Edits to an antibody Fv against UDP-3-O-[3-hydroxymyristoyl] N-acetylglucosamine deacetylase

The starting design was an antibody Fv that sat with its heavy-chain CDR-H3 loop laid across a strand and a neighbouring helix of the target, UDP-3-O-[3-hydroxymyristoyl] N-acetylglucosamine deacetylase from Pseudomonadota. All structures and binding effects described here were computed rather than measured.

Target sequence, possibly one domain of the enzyme: MGMIQRGINLMLHQRTLDKPISAAGVGLHTGQRVEMTLRPASEDIGIRFRRLDIDPVQEIQANAHNVTDTKLGTTITQNDASIMTVEHLLAAFSGLGIDNAYVDIHGPEVPIMDGSAASFILLVELAGIKEQKAPKKFLRIKKKSKSRGRR

Starting design: VH: QVQLVQSGAEVKKPGASVKVSCRASGYNIRYSGISWVRQAPGQGLEWMGWINPYDGKTDYSQKLQGRVTMTTDTSTNTVYMELRTLQSDDTAVYYCARVPYFRFLGLTIPQKEVWGQGTTVTVSS VL: DVVMTQSPLSLPVTLGQPASISCRSSQSLPDSDDYTYLNWFQQGPGQSPRRLIYKISKLDSGVPDRFSGSGSGTDFTLKISRVEAEDVGVYYCMQDLGLRRTFGGGTKVEIK

Predicted starting complex, target first:
Amino acid sequence: MGMIQRGINLMLHQRTLDKPISAAGVGLHTGQRVEMTLRPASEDIGIRFRRLDIDPVQEIQANAHNVTDTKLGTTITQNDASIMTVEHLLAAFSGLGIDNAYVDIHGPEVPIMDGSAASFILLVELAGIKEQKAPKKFLRIKKKSKSRGRR
Amino acid sequence: QVQLVQSGAEVKKPGASVKVSCRASGYNIRYSGISWVRQAPGQGLEWMGWINPYDGKTDYSQKLQGRVTMTTDTSTNTVYMELRTLQSDDTAVYYCARVPYFRFLGLTIPQKEVWGQGTTVTVSS
Amino acid sequence: DVVMTQSPLSLPVTLGQPASISCRSSQSLPDSDDYTYLNWFQQGPGQSPRRLIYKISKLDSGVPDRFSGSGSGTDFTLKISRVEAEDVGVYYCMQDLGLRRTFGGGTKVEIK
């Protein structure tokens, strides 16, 4: 049987940041200072990480297909570039309804902070939130009778 | 935009105290450090101390330790500086300034440096 | 506390000519902080101080590129490549290693 489709408010709009905001903190895995900047992005861009420490700059889209490791934090990978420890920042974006943003980072990981989303929530609030014109996108999940492979 | 607006000029006698206010507009004062600096007539800038309005922590210059107290009232978005036991050499313009970084739960967030307009305090007998 | 020593105390300059101000700290100012550690401020008559330079050499927003900063360790320099009439005022270096700020004694720049 298929997934239950939930009622969704079709008047909800996509959101991005109102202005860029920079921060620095310590990486869990490297122990090094990591600089990052959250930036507004156009409608339908999604959340994209950009490794500014790699030449040429490497971009990694935050989606389920790109998740490659969840042992000691969530790692996303695209085209052999990776960003580690993305879970708390992405949780803050999700909790605040941010659909579109660039995350520019000078290193292989998002700073860990206190191990929660709290500092990233503040960072987004300080940047401000801008409502965009495009409606939020919904996925309608249908049951597959003969599918196999990964979930 | 972001502004710091200070209380008006004060005239005091030796031995009195003065309390200068610094009200922020355009942002929540809880999320920035505030530094206080004074300048006697014809003299240079002298750092007095700072306060973190998030947790109330303070650090004062050695010269003023014991005579100065800095406090926050987040409900009015205001920081206060009180200087006690005034003498004539405390006559100065007193400035508040936003420290250009804020530290929160392991993050360092850069901010623009912003200064108040200054408050003239005159101590005369 | 870190003591900051500026020279000269007074700097009369001719319009269009370069100016240079020196600042020395009583201890080395390493880049061990997430904040700025050596700054330059400008103050015109009757005005609040304005930051020109942070992290030794980085221009603050809106500051003309005729201003530059340099130095390391204990010795730092502010330069104005061509002095303009609007550059008159008192210039201060300031260190903020850790949370404690200290200022130099100031250098008065004026047109002769």
């Amino acid at each position: 049987m298929g997934m239950i489709q939930r009622g969704i408010n079709l008047m909800l709009h996509q959101r991005t940041l109102d202005k860029p905001i920079s921060a620095a903190g310590v990486g869990l895995h490297t122990g090094q200072r990591v600089e990052m900047t959250l930036r507004p992005a156009s409608e339908d861009i999604g959340i994209r990480f950009r490794r500014l420490d790699i030449d040429p700059v490497q971009e990694i889209q935050a989606n389920a297909h790109n998740v490659t490791d969840t042992k000691l934090g969530t790692t996303i990978t695209q085209n052999d570039a990776s960003i580690m420890t993305v879970e708390h920042l992405l949780a803050a974006f999700s909790g605040l309804g941010i659909d579109n943003a660039y995350v520019d980072i000078h290193g292989p990981e998002v700073p860990i902070m206190d191990g929660s989303a709290a500092s990233f929530i503040l960072l987004v609030e300080l940047a401000g939130i801008k409502e965009q014109k495009a409606p939020k996108k919904f996925l309608r999940i249908k049951k597959k009778s003969k599918s196999r492979g990964r979930r | 935009q972001v502004q710091l607006v200070q209380s008006g000029a004060e005239v005091k006698k030796p031995g009195a105290s003065v309390k200068v206010s610094c009200r922020a507009s355009g942002y929540n004062i809880r999320y920035s450090g505030i530094s206080w600096v004074r300048q006697a007539p014809g003299q240079g800038l002298e750092w007095m101390g700072w306060i973190n309005p998030y947790d109330g922590k303070t650090d004062y210059s050695q010269k003023l330790q014991g005579r100065v107290t800095m406090t926050t009232d987040t409900s009015t978005n205001t920081v206060y500086m009180e200087l006690r036991t005034l003498q004539s050499d405390d006559t100065a313009v007193y400035y508040c300034a936003r420290v250009p970084y804020f530290r929160f739960l392991g993050l360092t967030i850069p901010q623009k440096e912003v200064w108040g307009q200054g408050t003239t305090v005159t101590v005369s007998s | 506390d870190v003591v900051m020593t500026q020279s000269p105390l007074s700097l009369p300059v001719t319009l269009g000519q370069p100016a240079s101000i020196s600042c020395r700290s009583s201890q080395s100012l390493p880049d061990s902080d997430d904040y700025t550690y050596l700054n330059w401020f400008q103050q015109g008559p009757g005005q609040s101080p304005r930051r020109l330079i942070y992290k030794i050499s980085k221009l603050d927003s809106g500051v003309p590129d005729r201003f530059s900063g340099s130095g390391s360790g204990t010795d730092f320099t502010l330069k104005i490549s061509r002095v303009e009439a609007e550059d008159v005022g008192v210039y201060y270096c300031m260190q903020d290693l850790g949370l404690r700020r200290t200022f130099g004694g100031g250098t008065k720049v004026e047109i002769k």

Numbering runs sequentially along each chain and follows no antibody scheme. Along the strand, heavy T108 made a backbone hydrogen bond with target A24, and heavy P110 rested on target S22. Between strand and helix, heavy L107 lay against target A23, M113, S119 and L123, and heavy I109 against target I21 and L123. Around the helix, heavy F104 covered target S119 and L122, heavy L105 met target D114 and A118, and heavy Y31 of CDR-H1 reached target L122 and L126. Light D34 formed a salt bridge with target R33, which also had the like charge of light K55 nearby.

1. In this binder, heavy I109→L was predicted to reduce binding. The isoleucine had fitted against target I21 and L123, whereas the leucine mutant could not be placed reliably, so its contacts are unknown. Both side chains are hydrophobic and equal in size, which suggests that shape mattered, perhaps isoleucine's branching close to the backbone. The starting design remained the current lead.

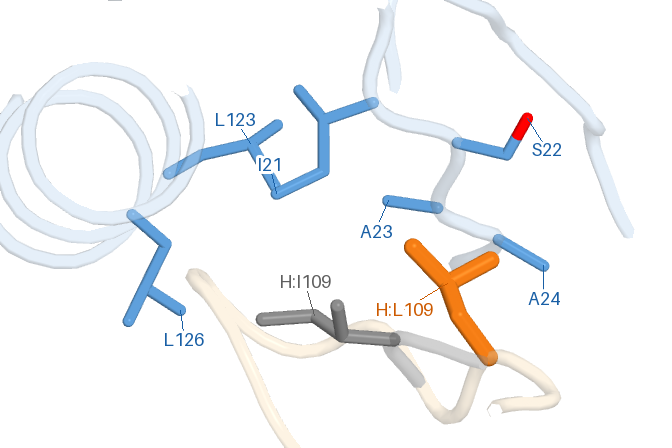
Heavy I109→L is overlaid on the earlier pose near target I21, S22, A23, A24, L123 and L126, with the old side chain gray, the new one orange and target residues blue. The close-ups each come from a single predicted structure, whose polar contacts are dashed; the text goes by what most predictions agree on, which may be fewer bonds.

2. Given heavy P110→Y, the model expected greatly improved binding. Proline had touched only target S22. Tyrosine made a backbone-to-backbone hydrogen bond with S22, lay along target S22, A23 and A24, and hydrogen-bonded to target R33. Heavy I109 also extended its contacts to target L122 and L126. Proline has no backbone NH to donate, so replacing it probably let the loop pair more fully with the strand, while the ring covered the small side chains there. This mutant became the current lead.

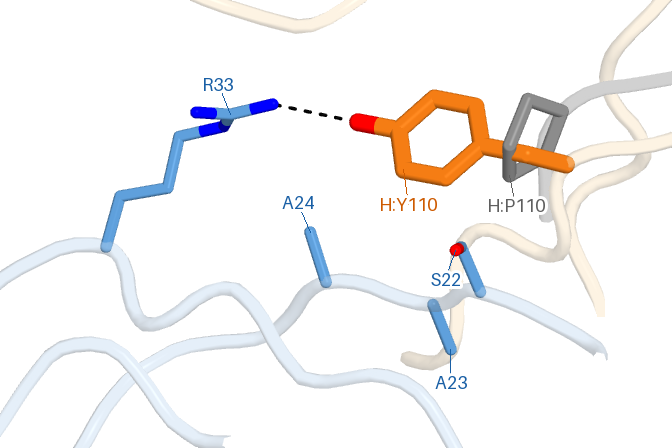
Heavy P110→Y is shown with target S22, A23, A24 and R33.

3. With light K55→Y, predicted binding stayed about level with the current lead. In that lead, this CDR-L2 lysine sat close to the positive target R33 but also formed a salt bridge with target E35. The tyrosine held no lasting contact with the target. Losing a repulsion and an attraction together may have roughly cancelled out, and the lysine stayed.

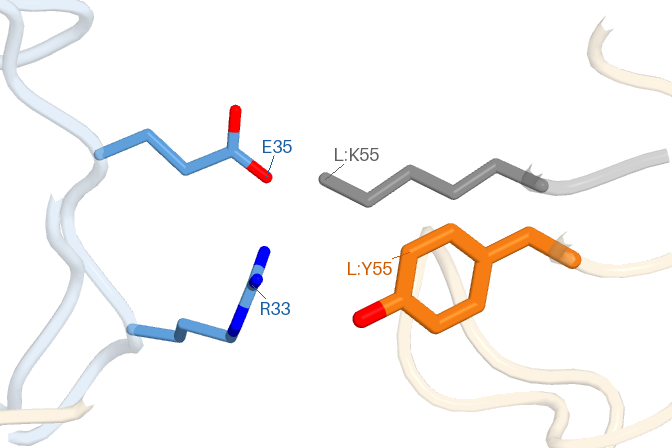
Light K55→Y is shown with target R33 and E35.

4. The computed effect of heavy Y27→V with heavy L105→G was an increase in binding. Position 27, in CDR-H1, did not engage the target as either residue. At 105, the leucine's contacts with target D114 and A118 gave way to a hydrogen bond from the glycine backbone to target S119, and the backbone of heavy F104 gained one to the same serine. Removing the side chain plausibly let the loop settle closer to the helix, although the edits were never tested separately. Both were carried forward.

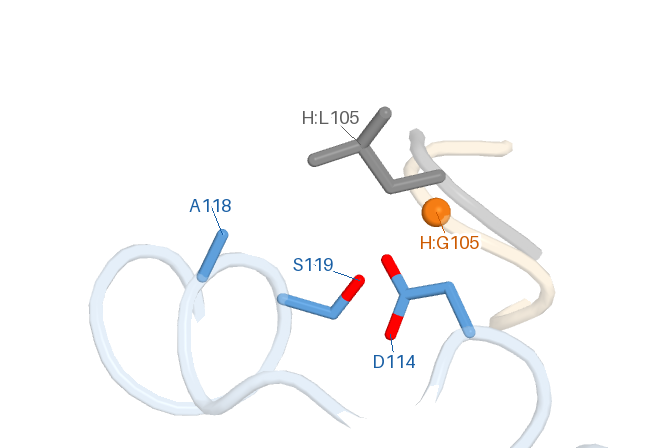
Heavy L105→G is shown with target D114, A118 and S119.

5. Together, heavy G105→D and G106→P were predicted to reduce binding sharply. G105 had bonded to target S119 through its backbone, and G106 had only brushed target A24, G25 and M113. The mutant had no trustworthy pose. Aspartate might have brought a negative charge near target D114, and proline might have restricted a bend that needed glycine's freedom, but neither idea could be checked against contacts. Both glycines stayed.

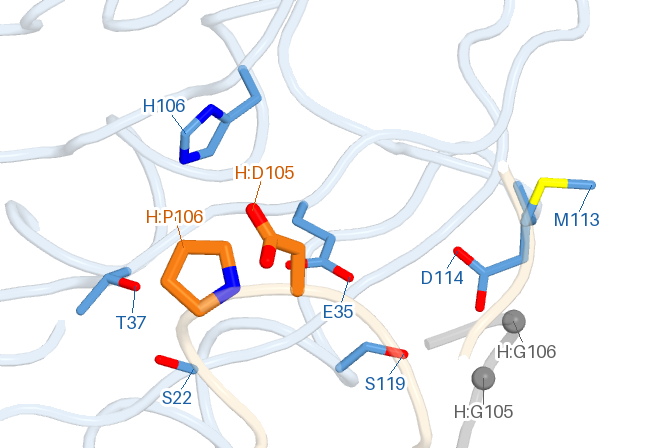
Heavy G105→D and G106→P are overlaid on the earlier pose near target S22, E35, T37, H106, M113, D114 and S119.

6. Given heavy G33→Y and Q111→L, the model expected improved binding. Heavy position 33 made no persistent target contact before or after, and heavy 111 merely grazed target L126 as either residue. The contact gained was elsewhere, between heavy F102 and target L122. The edits may have influenced how CDR-H3 was held, but their own contacts do not explain the gain, and neither can be credited alone. The pair entered the current lead.

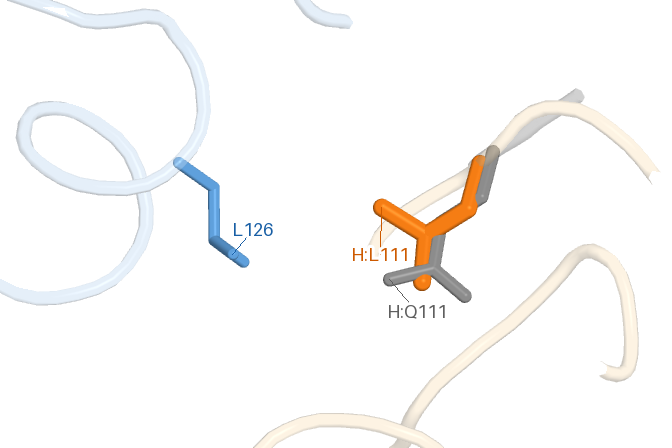
Heavy Q111→L is shown with target L126.

7. With heavy F102→A and L107→F, predicted binding fell far below that of the current lead. Alanine gave up the ring's contact with target L122. Heavy L107 had by now settled against target P111, S119 and F120, whereas phenylalanine lay against target M113, D114 and S119. Heavy F104 lost target A118 and S119, though heavy Y31 picked up target L126. The larger ring at 107 may not have fitted the leucine's recess, but the loss at 102 could also have contributed. Neither edit was kept.

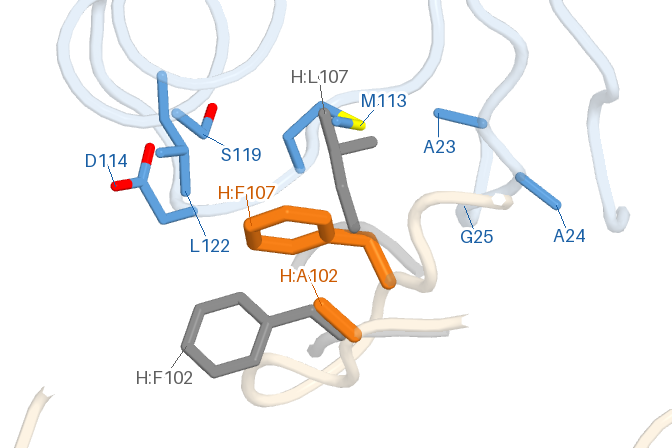
Heavy L107→F and F102→A are shown with target A23, A24, G25, M113, D114, S119 and L122.

8. The computed effect of heavy G105→A with Y110→L was a decrease in binding. G105, only lightly touching target M113, D114 and S119 in the current lead, became an alanine resting on S119. Leucine at 110 preserved the backbone bond and contact with target S22, but lost target A23 and A24 and the hydrogen bond to target R33. This suggests that tyrosine offered more than a free backbone NH, though the added methyl at 105 may share the cost. The lead was unchanged.

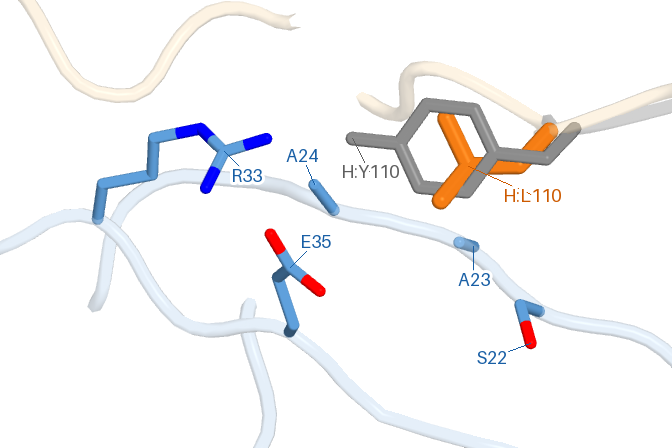
Heavy Y110→L is shown with target S22, A23, A24, R33 and E35.

9. In combination, heavy I109→T and Y110→W were predicted to weaken binding greatly. Threonine hydrogen-bonded to the backbone of target S22 and still touched target L123, but lost target I21, L122 and L126. Tryptophan kept only a contact with S22, without the backbone bond or the bond to target R33. Heavy Y31 gained target L126. Threonine branches like isoleucine but was probably too small and polar for this hydrophobic patch, and a bigger ring did not reproduce tyrosine's fit. Both edits were dropped.

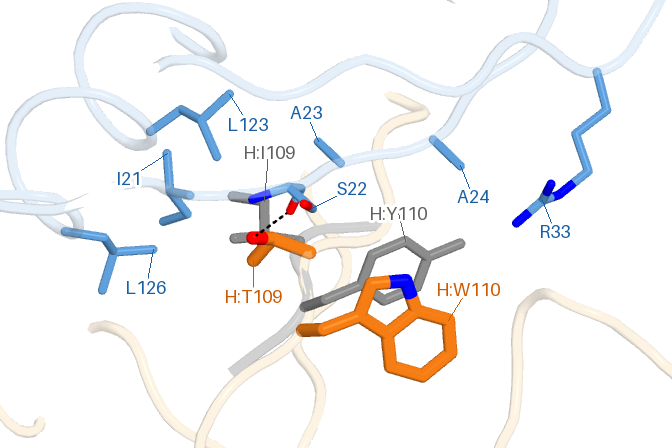
Heavy I109→T and Y110→W are shown with target I21, S22, A23, A24, R33, L123 and L126.

10. Given heavy L107→Y, the model expected much diminished binding. Tyrosine lay on target M113 and S119 and did not reach target P111 and F120 as leucine had. Heavy F102 also came off target L122, and heavy F104 off target A118. This lone edit showed that a ring at 107 could be costly by itself, apparently by unseating neighbouring parts of the loop. Leucine stayed.

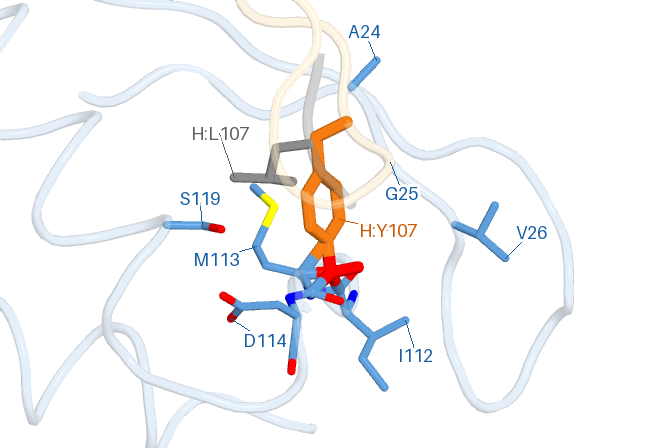
Heavy L107→Y is shown with target A24, G25, V26, I112, M113, D114 and S119.

11. With heavy F104→Y, predicted binding remained about that of the current lead. Both rings lay across target A118, S119 and L122. The added hydroxyl seemed to find room but no partner, so the ring probably did the work. Phenylalanine was retained.

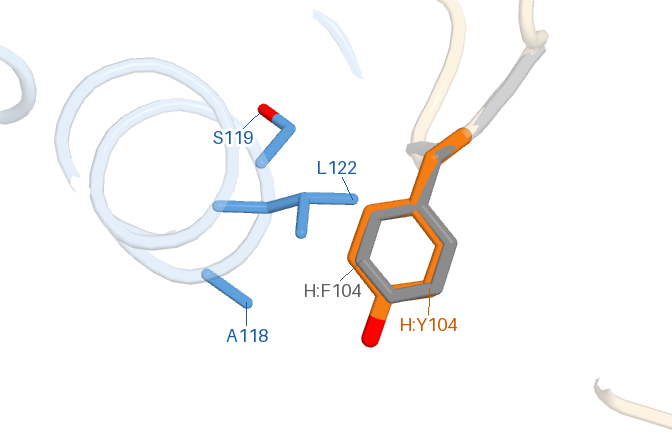
Heavy F104→Y is shown with target A118, S119 and L122.

12. The computed effect of heavy G106→Y with L111→F was a decrease in binding. Both residues had barely reached the target, and now the tyrosine pressed on target D114 and the phenylalanine on target L126, which heavy Y31 also contacted. However, heavy F102 lost target L122 and heavy F104 lost target A118. The added bulk may have won new contacts by displacing more useful ones. Neither edit went forward.

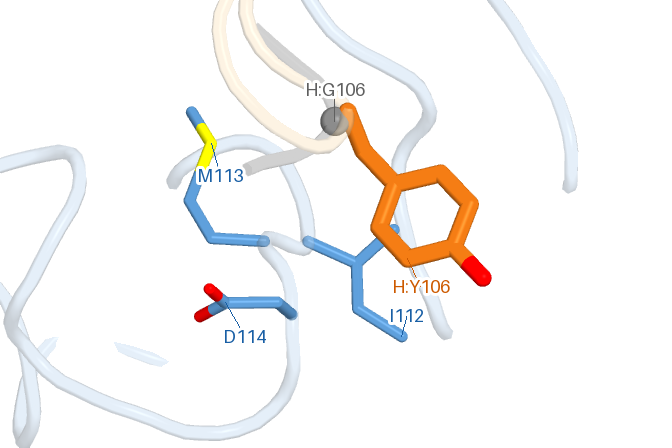
Heavy G106→Y is shown with target I112, M113 and D114.

13. In this binder, light Y37→R was predicted to leave binding essentially unaltered. Neither residue at this CDR-L1 position held a contact with the target, so the new charge presumably had nothing there to act on. The current lead stood.

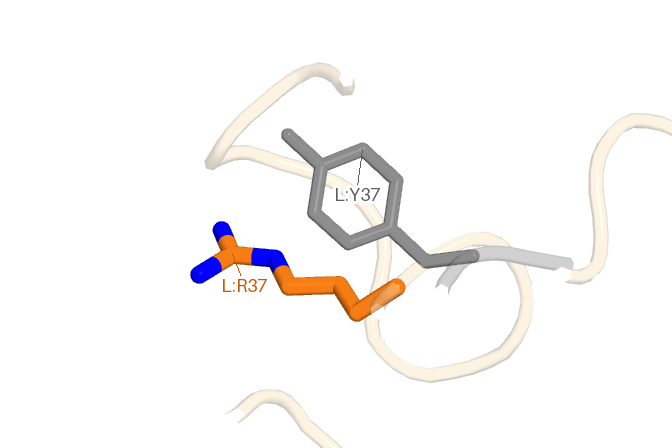
Light Y37→R is shown, with no target residue near enough to draw.

14. Given heavy L107→V and L111→F, the model expected severely diminished binding. Valine touched target A24 and M113 in place of target P111, S119 and F120. The phenylalanine again rested on target L126, and heavy G105 gained a backbone bond with target D114, but heavy F102 and F104 again lost target L122 and A118, respectively. Valine was probably too short to fill the leucine's place, although the edit at 111 may have added to the loss. Both were discarded.

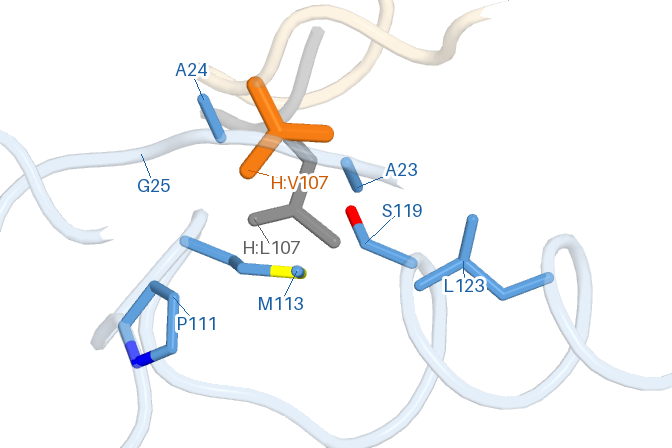
Heavy L107→V is shown with target A23, A24, G25, P111, M113, S119 and L123.

15. With heavy L107→F and L111→R, predicted binding deteriorated steeply from the current lead. Phenylalanine met target M113, S119 and L123 but missed target P111 and F120, while arginine only skimmed target L126, as leucine had. Heavy Y31 gained L126, but heavy F102 lost target L122 and heavy F104 lost target A118 and S119. The resemblance to the lone tyrosine edit points to the ring at 107, without clearing the arginine. Neither edit was adopted.

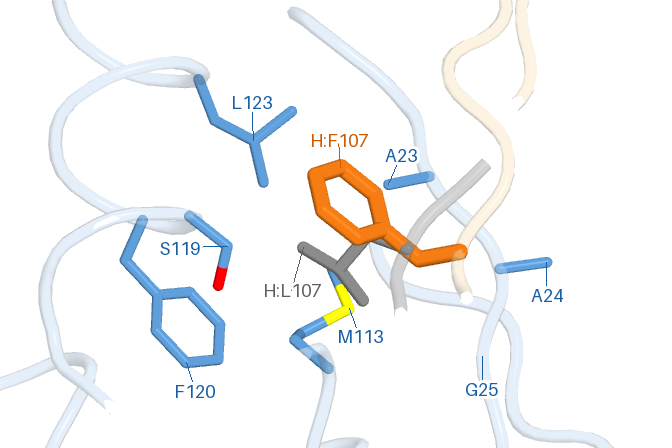
Heavy L107→F is shown with target A23, A24, G25, M113, S119, F120 and L123.

The best design overall was mutant 6, carrying heavy Y27→V, G33→Y, L105→G, P110→Y and Q111→L with the original light chain. Its interface was modelled with confidence, and its predicted binding was far better than that of the start.

Final design: VH: QVQLVQSGAEVKKPGASVKVSCRASGVNIRYSYISWVRQAPGQGLEWMGWINPYDGKTDYSQKLQGRVTMTTDTSTNTVYMELRTLQSDDTAVYYCARVPYFRFGGLTIYLKEVWGQGTTVTVSS VL: DVVMTQSPLSLPVTLGQPASISCRSSQSLPDSDDYTYLNWFQQGPGQSPRRLIYKISKLDSGVPDRFSGSGSGTDFTLKISRVEAEDVGVYYCMQDLGLRRTFGGGTKVEIK

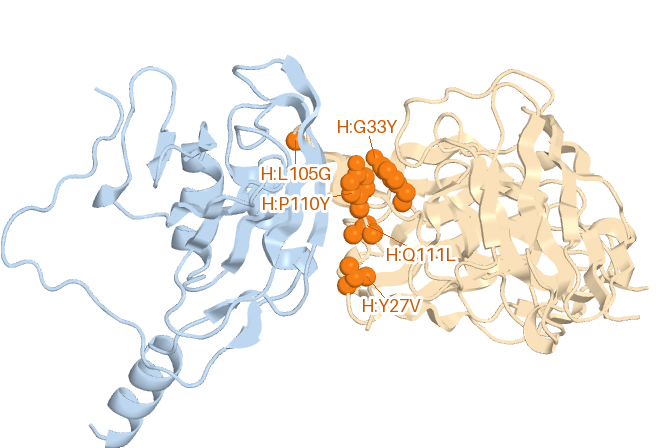
The whole final complex is shown with the target pale blue, the binder pale orange and the side chains that differ from the start as orange spheres.

For this target, the predictions favor a CDR-H3 that pairs with the strand while fitting hydrophobic side chains against the helix. Heavy T108 and Y110 supply backbone bonds to target A24 and S22, and tyrosine suits 110 best of the residues tried, covering the strand and reaching target R33, which also pairs with light D34. Heavy 107 calls for leucine against target P111, S119 and F120, and heavy 109 for isoleucine against target I21, L122, L123 and L126. Aromatic rings at heavy 31, 102 and 104 gather around target L122, with phenylalanine or tyrosine serving about equally at 104.

The predictions also favor glycine at heavy 105 and 106, though those positions were changed only in paired edits, and they were largely indifferent to the edits at light 37 and 55. They argue against proline at heavy 110, rings or a shorter side chain at 107, leucine or threonine at 109, and added bulk that gains a contact while pulling heavy F102 and F104 from their places on the helix.